# Nanobody design against the molybdopterin synthase catalytic subunit

## The target and its site

The target was the catalytic subunit of molybdopterin synthase from *Thermosulfidibacter takaii*, an enzyme of molybdenum cofactor biosynthesis.

Target sequence, possibly one domain of the protein: MITSVDRLIQEVTHSSDLDNLGMILIHKGIVRGKSRSGESIKALEVRCDPEKIEELEQQFSTHPGIEFVKVIVNTGKLQVGDEIMSIVVAGRFREDVIPTFQKLLELVKQNIEEKEIT

Starting nanobody (VHH): QVQLQESGGGLVQPGGSLRLSCSASGSISSINFLGWYRQALGKQRELVANINSDGETGYIDSVKGRFTISRDNAKNMVYLQMNSLKPEDTAVYFCNAYGLVSPDSIGVEDYWGQGTQVTVSS

This is the structural model for those sequences.
């Protein structure tokens, strides 16, 4: 199950001031078939507190130059090839969007728990 | 490489004011986002305010109208003026500098201070 990129882009353009929309970054976390150590992965268990994810989304929406922030985390037992998460940050200039995206991604990852089932 | 050092924390009564300062060991003029985060006991660190190189600011709702962030690129300083303080503002406050390594890079540099305690109690 993978969230549509076209739908995410439409959400950005429909809710943003196009005068301030110069970049859209989308991260998709996908369950790999191999771990970092090379072991085969059968499934991935994902857990998070959805209220904390929503708080991060709201906090990062306040960054100057940012028009749109959305974070989706899929929880439960995920199969190889399934989407773990989608993170969207859109805004005016690359110096606004890229650092905001990177910091949000780091904080979201700190708030999700993943267990590989090998 | 930039090192950040906060100062100006302390104990204050509700309704009081404090001004936090953050000194940088190197130039911050090219770093797009300078900001303040806070972490209350038992909670995760949260954004409070940030300011970009053009002087545009962002604040979380709970501090908007009470806190003012500013930057002085010539002195390599960032400030947080905190007015009308509430017990809920009690936290360790961290200075943060965050931006592109260079204008054409996709790499990001991220610097944090060690934090300064702000305690608001009656």
């Amino acid at each position: 199950m993978i969230t549509s990129v076209d739908r995410l882009i439409q959400e950005v353009t429909h809710s943003s001031d196009l005068d301030n929309l110069g970049m859209i970054l989308i991260h998709k976390g996908i369950v790999r078939g191999k771990s970092r150590s090379g072991e085969s992965i059968k499934a991935l268990e994902v857990r998070c507190d959805p209220e904390k994810i929503e708080e991060l989304e709201q906090q990062f929406s306040t960054h100057p130059g940012i028009e749109f922030v959305k974070v989706i985390v899929n929880t439960g037992k995920l199969q190889v090839g399934d989407e773990i998460m989608s993170i969207v940050v859109a805004g005016r200039f690359r110096e606004d969007v890229i650092p905001t995206f990177q910091k949000l991604l780091e904080l979201v990852k700190q708030n999700i728990e993943e267990k590989e089932i090998t | 490489q930039v090192q950040l050092q906060e100062s100006g924390g302390g104990l204050v009564q509700p309704g009081g004011s404090l001004r936090l300062s953050c000194s940088a060991s190197g130039s911050i003029s090219s770093i797009n986002f300078l900001g303040w985060y806070r972490q209350a006991l038992g909670k995760q660190r949260e954004l409070v305010a940030n300011i970009n190189s053009d002087g545009e600011t962002g604040y979380i709702d709970s501090v908007k109208g009470r806190f003012t962030i500013s930057r002085d690129n010539a002195k390599n300083m960032v400030y947080l003026q905190m007015n009308s303080l509430k017990p809920e503002d009690t936290a360790v406050y961290f200075c943060n500098a965050y931006g592109l390594v260079s204008p054409d890079s996709i790499g990001v540099e991220d610097y944090w201070g060690q934090g300064t305690q702000v305690t608001v109690s009656s």

Residues are numbered sequentially along each chain, not by an antibody scheme. The site was mostly helical. One stretch of the target ran from Gln59 to the loop at His63 and Pro64, and another from Arg92 through Glu95, Asp96 and Pro99 to Lys103 and Asn111.

All structures and binding verdicts here came from computation, and none from measurement. In each round a script made one or more replacements in the best nanobody so far, called the reference, and the variant was compared with it.

## The CDRs around target Asp96 and Pro99

Round 1 modeled Asn52Met in CDR2, which appeared to impair binding severely. The binder's asparagine had only grazed target Pro64, Arg92 and Asp96, and the methionine variant could not be placed reliably on the target. Such light contacts did not explain the loss, though a longer, nonpolar side chain may have fitted poorly beside that charged pair.

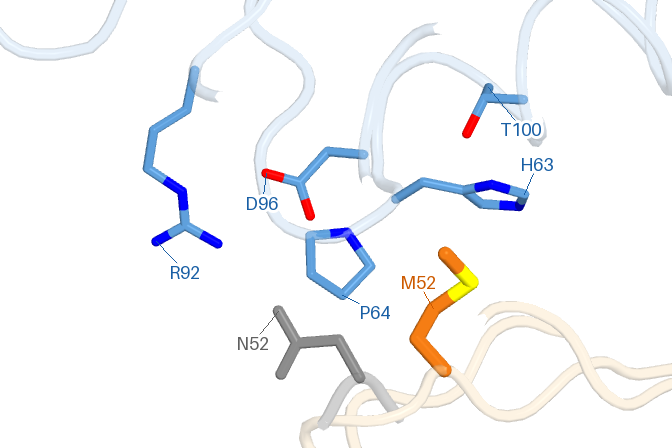
Asn52Met near target Pro64, Arg92 and Asp96, with the old side chain in gray, the new one in orange and target residues in blue. Here and below, any dashes link polar atoms that lie close in one sampled model; the discussion ignores those that don't recur across predictions.

Round 2 evaluated Asn32Ser in CDR1, and the result was predicted to be a much looser binder than the reference. The asparagine had rested against target Glu95 and hydrogen-bonded to its backbone and to target Asp96. Serine kept only the backbone bond, probably because it was too short for the rest. Binder Asp54 gained a salt bridge to target Arg92, but binder Leu47 lost its backbone hydrogen bond to target Gln59.

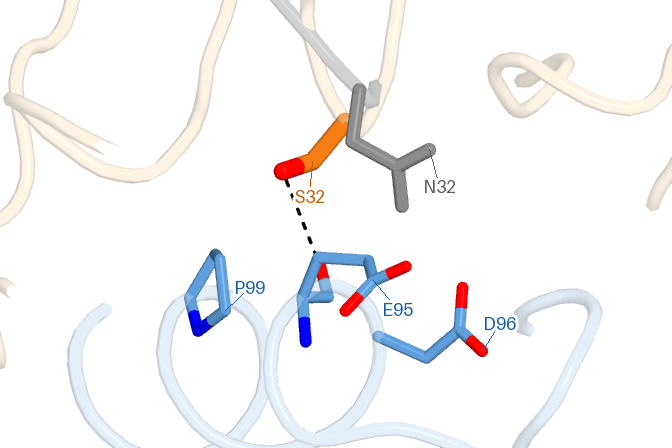
Asn32Ser with target Glu95, Asp96 and Pro99.

In round 3, the predicted consequence of Leu100Tyr/Ile106Val in CDR3 was greatly weakened binding. Binder Leu100 had lain against target Arg94, Glu95, Ile98 and Pro99, while binder Ile106 only brushed target Arg94 and Ile98. The variant had no dependable bound structure. Crowding by the tyrosine was a plausible cause, but the two replacements were not tested separately.

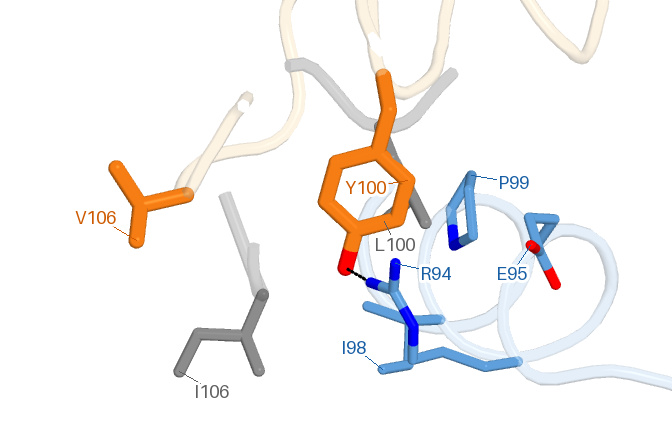
Leu100Tyr/Ile106Val with target Arg94, Glu95, Ile98 and Pro99.

The Tyr98Phe variant of round 4 was expected to lose affinity. Both rings at this CDR3 position lay against target Pro99 and Lys103, and the visible difference was that binder Phe33 no longer rested on target His63. Removing the hydroxyl may have shifted the neighboring packing, although the contacts at position 98 itself offered no explanation.

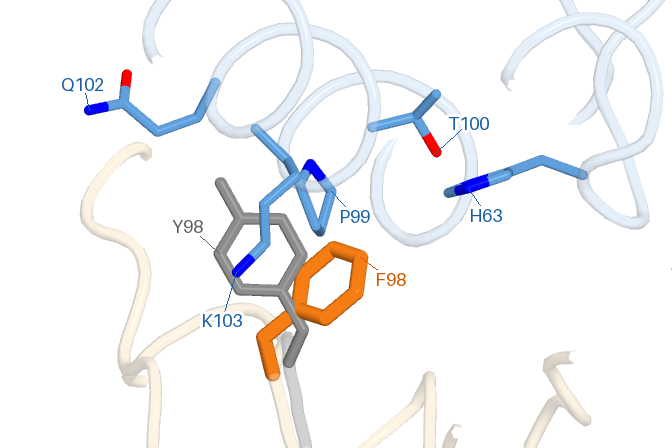
Tyr98Phe with target His63, Pro99 and Lys103.

Round 5 modeled Phe33Leu in CDR1, and binding appeared to suffer badly. The phenylalanine had spanned both stretches of the site, touching target His63 and Pro64 on one side and Asp96 and Pro99 on the other. With leucine, no convincing complex emerged. A smaller, branched side chain probably could not bridge that space as a flat ring did.

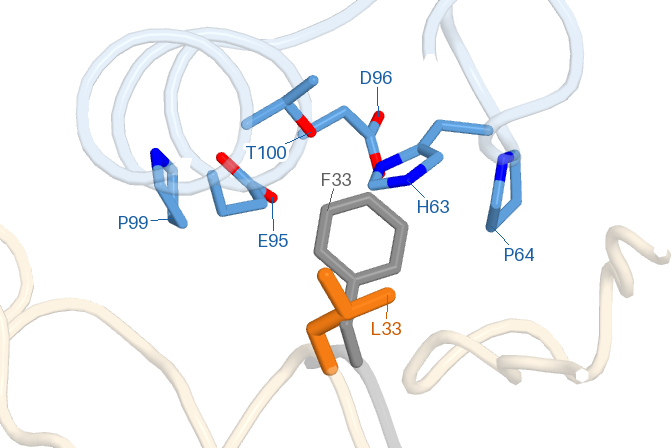
Phe33Leu among target His63, Pro64, Asp96 and Pro99.

Round 6 evaluated Phe33Tyr, which gave a binder predicted to be tighter than the reference. The ring still sat against target His63, Pro64 and Asp96, though no longer Pro99. Tyrosine added hydrogen bonds to target Thr100 and to the backbones of target Pro64 and Asp96. The pocket seemed to suit a ring with a polar tip, and this variant became the reference.

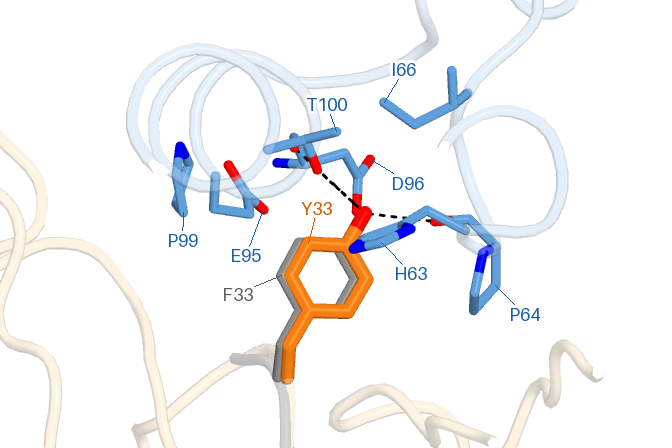
Phe33Tyr among target His63, Pro64, Asp96 and Thr100.

## The surface between target His63 and Lys103

In round 7, the computed consequence of Tyr98Glu was weakened binding. In the new reference, binder Tyr98 leaned on target His63 and hydrogen-bonded to it, besides covering target Pro99 and Lys103. Glutamate kept the latter contacts and formed a salt bridge with the lysine, but gave up the histidine, which binder Leu47 now touched. The salt bridge may not have repaid the cost of putting a charge against the nonpolar proline.

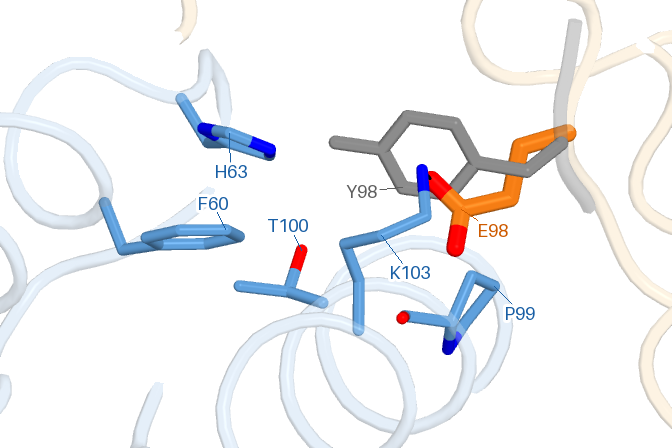
Tyr98Glu with target His63, Pro99 and Lys103.

The Asn96Phe variant of round 8 was expected to lose affinity. This CDR3 asparagine had hydrogen-bonded to target Lys103, whereas phenylalanine found no lasting partner. Binder Tyr33 also lost its bond to target Thr100, and binder Asn50 switched its hydrogen bond from target His63 to Thr62. The bulky ring may have disturbed its neighbors while offering the target nothing in return.

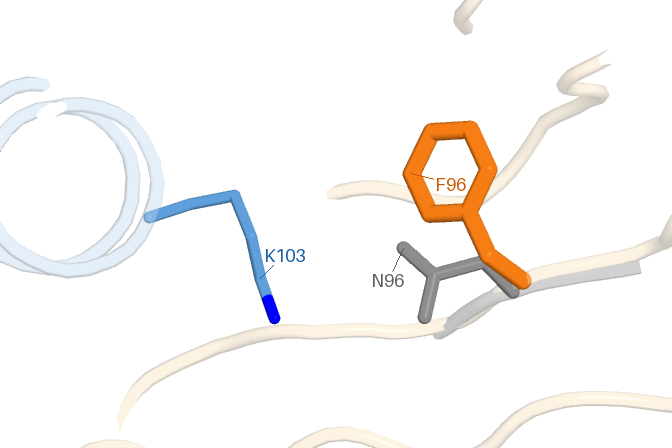
Asn96Phe beside target Lys103.

Round 9 modeled Asn50Val in CDR2, which appeared to enhance binding. Valine kept the asparagine's packing against target His63 without its hydrogen bond, and binder Tyr33 lost its packing on target Pro64 and its bond to target Thr100. The contacts alone therefore did not explain the gain. One possibility was that a compact nonpolar group cost less to bury against the histidine than an amide did. Val50 was carried forward in the reference.

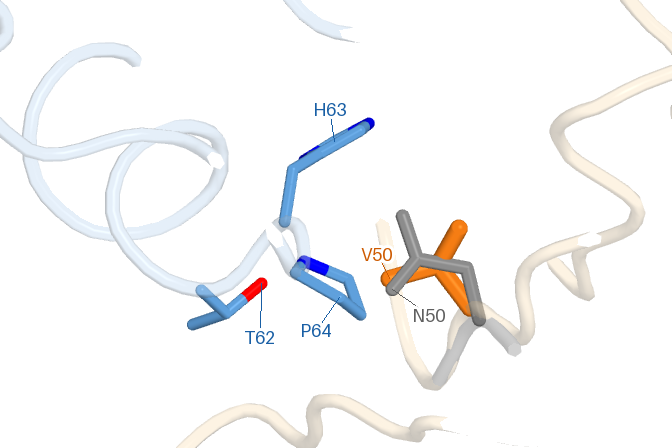
Asn50Val with target Thr62, His63 and Pro64.

Round 10 evaluated Asn32Arg/Tyr98Leu, and the resulting binder was predicted to be tighter than the reference. Arginine still lay against target Glu95 and replaced the asparagine's hydrogen bonds with a salt bridge to target Asp96, despite approaching the positive target Arg92. Leucine kept the packing on target Pro99 and Lys103 but let go of His63.

Nearby, binder Tyr33 regained its packing on target Pro64 and moved its hydrogen bond from the backbone of target Asp96 to the side chain. Binder Asn96 lost its bond to target Lys103, and binder Leu100 came away from target Arg94. A cation on the acidic patch and a hydrocarbon on the proline both made chemical sense, but neither could be credited alone. Both entered the reference.

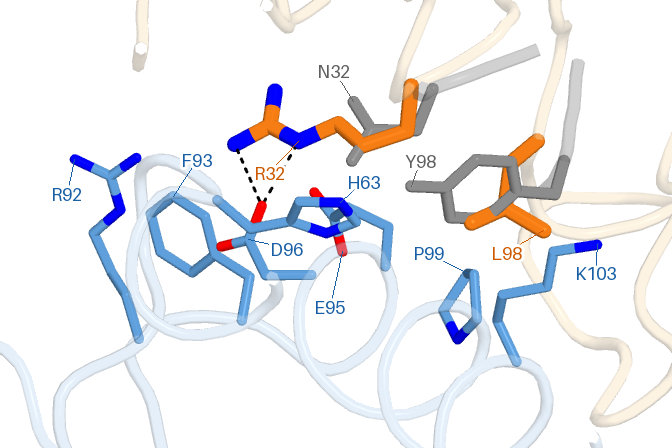
Asn32Arg/Tyr98Leu with target Arg92, Glu95, Asp96, Pro99 and Lys103.

## CDR2 beside target Thr62

In round 11, the predicted consequence of Gly58Ala was sharply weakened binding. The binder's glycine had made only glancing contact with target Thr62 and Pro64, and alanine pressed against both. Meanwhile, binder Val50 lost its packing on target His63, and binder Leu47 lost its backbone bond to target Gln59. Even a methyl group seemed enough to prop this part of the interface open.

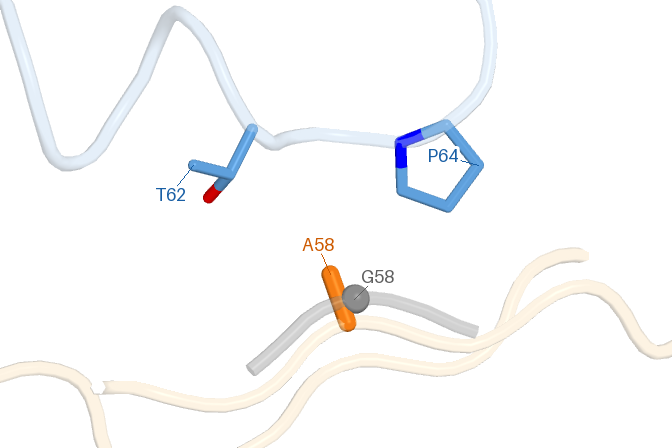
Gly58Ala with target Thr62 and Pro64.

The Gly58Ser/Pro103Asp variant of round 12 was expected to lose much of its affinity. Serine hydrogen-bonded to the side chain and backbone of target Thr62 and touched target Pro64. In CDR3, aspartate kept the proline's backbone bond to target Arg94, which binder Leu100 touched once more. However, binder Tyr33 lost its packing on target Pro64, and the bond from binder Leu47 to target Gln59 broke again. The resemblance to round 11 suggested crowding at position 58, though losing the proline's rigidity could also have mattered.

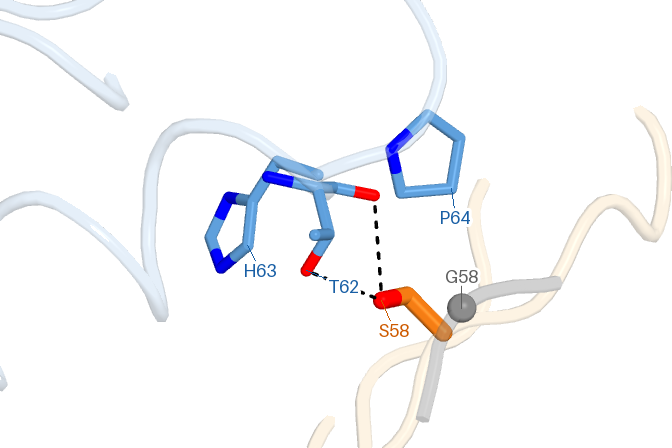
Gly58Ser with target Thr62, His63 and Pro64.

## The CDR3 flank and CDR1

Round 13 modeled Gly107Thr in CDR3, and binding appeared essentially unaffected. Neither residue held a persistent contact with the target, which probably explained the tolerance. The reference kept its glycine.

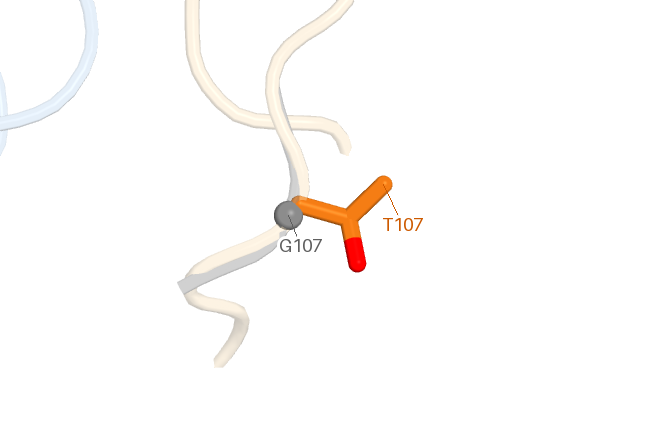
Gly107Thr, with no target residue near enough to be drawn.

Round 14 evaluated Tyr33Asn, which produced a binder predicted to be looser than the reference. The tyrosine had nestled against target His63, Pro64 and Asp96, hydrogen-bonding to the proline's backbone and to the aspartate. Asparagine merely skimmed target His63 and Thr100. Binder Val50 and Asn52 settled onto target Pro64, and binder Leu100 onto target Arg94, without making up the difference. Polarity without the ring's reach seemed insufficient.

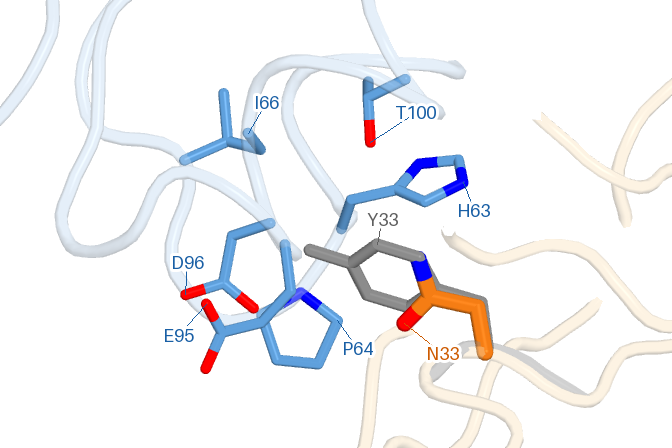
Tyr33Asn among target His63, Pro64, Asp96 and Thr100.

In round 15, the computed consequence of Ile106Phe was roughly preserved binding. The binder's isoleucine had been in faint contact with target Arg94, Ile98 and Gln102, and phenylalanine lay more firmly against target Ile98. Extra packing at this edge apparently added little, and the reference was retained.

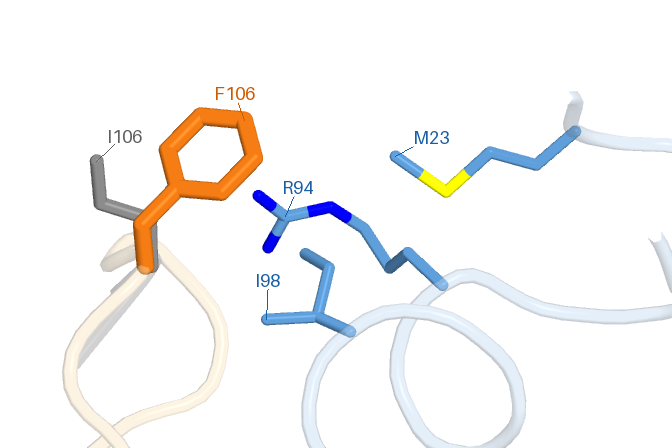
Ile106Phe with target Met23, Arg94 and Ile98.

The Arg32Asn/Asp110Ile variant of round 16 was expected to lose affinity. Asparagine restored the original hydrogen bonds to target Asp96 and the backbone of target Glu95, at the expense of the arginine's salt bridge. In CDR3, isoleucine gave up the aspartate's salt bridge to target Lys103 and scarcely reached either that residue or target Glu106. Both replacements also relieved a like-charge approach, while binder Asn52 gained packing on target Pro64 and binder Leu100 on target Arg94. The lost charge pairs probably outweighed these gains, but their shares could not be separated.

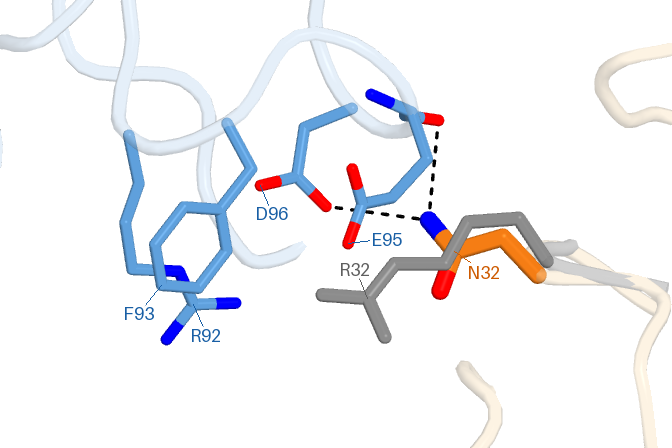
Arg32Asn with target Arg92, Glu95 and Asp96.

## The whole interface

The best design was the round 10 reference, carrying Asn32Arg/Phe33Tyr/Asn50Val/Tyr98Leu. It was predicted to bind far better than the starting nanobody, with a confidently modeled interface.

Final sequence: QVQLQESGGGLVQPGGSLRLSCSASGSISSIRYLGWYRQALGKQRELVAVINSDGETGYIDSVKGRFTISRDNAKNMVYLQMNSLKPEDTAVYFCNALGLVSPDSIGVEDYWGQGTQVTVSS

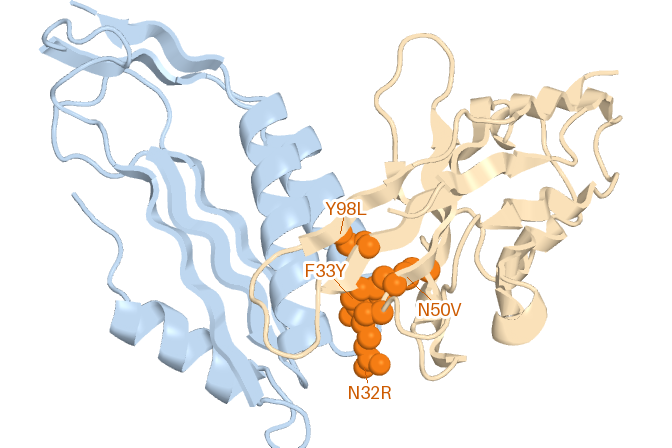
The final complex, with the target in pale blue, the binder in pale orange and the side chains that differ from the start as orange spheres.

## What the target wants from a binder

At the center, the predictions favored tyrosine at binder position 33, with its ring against target His63, Pro64 and Asp96 and its hydroxyl available for hydrogen bonds. They preferred valine to asparagine at position 50, against target His63. Position 32 seemed to need a side chain able to reach target Asp96, and position 98 an uncharged one covering target Pro99 and Lys103. Arginine and leucine served best there, although their benefit was shown only as a pair.

Around this core, the best model kept binder Leu100 and Val108 on target Ile98 and Pro99, and backbone bonds from binder Pro103 and Ser105 to target Arg94. Salt bridges joined binder Glu56 to target Arg92 and binder Asp110 to target Lys103. In the framework, binder Leu47 held target Gln59 and binder Gln44 held target Asn111. None of these positions was varied alone.

The predictions argued against shrinking binder positions 32 or 33, adding bulk at Asn52 or Asn96, placing glutamate at 98, or adding a side chain at Gly58. Positions 106 and 107 tolerated larger residues without benefit. Overall, they favored a close fit across both stretches of the site over extra contacts that displaced existing ones.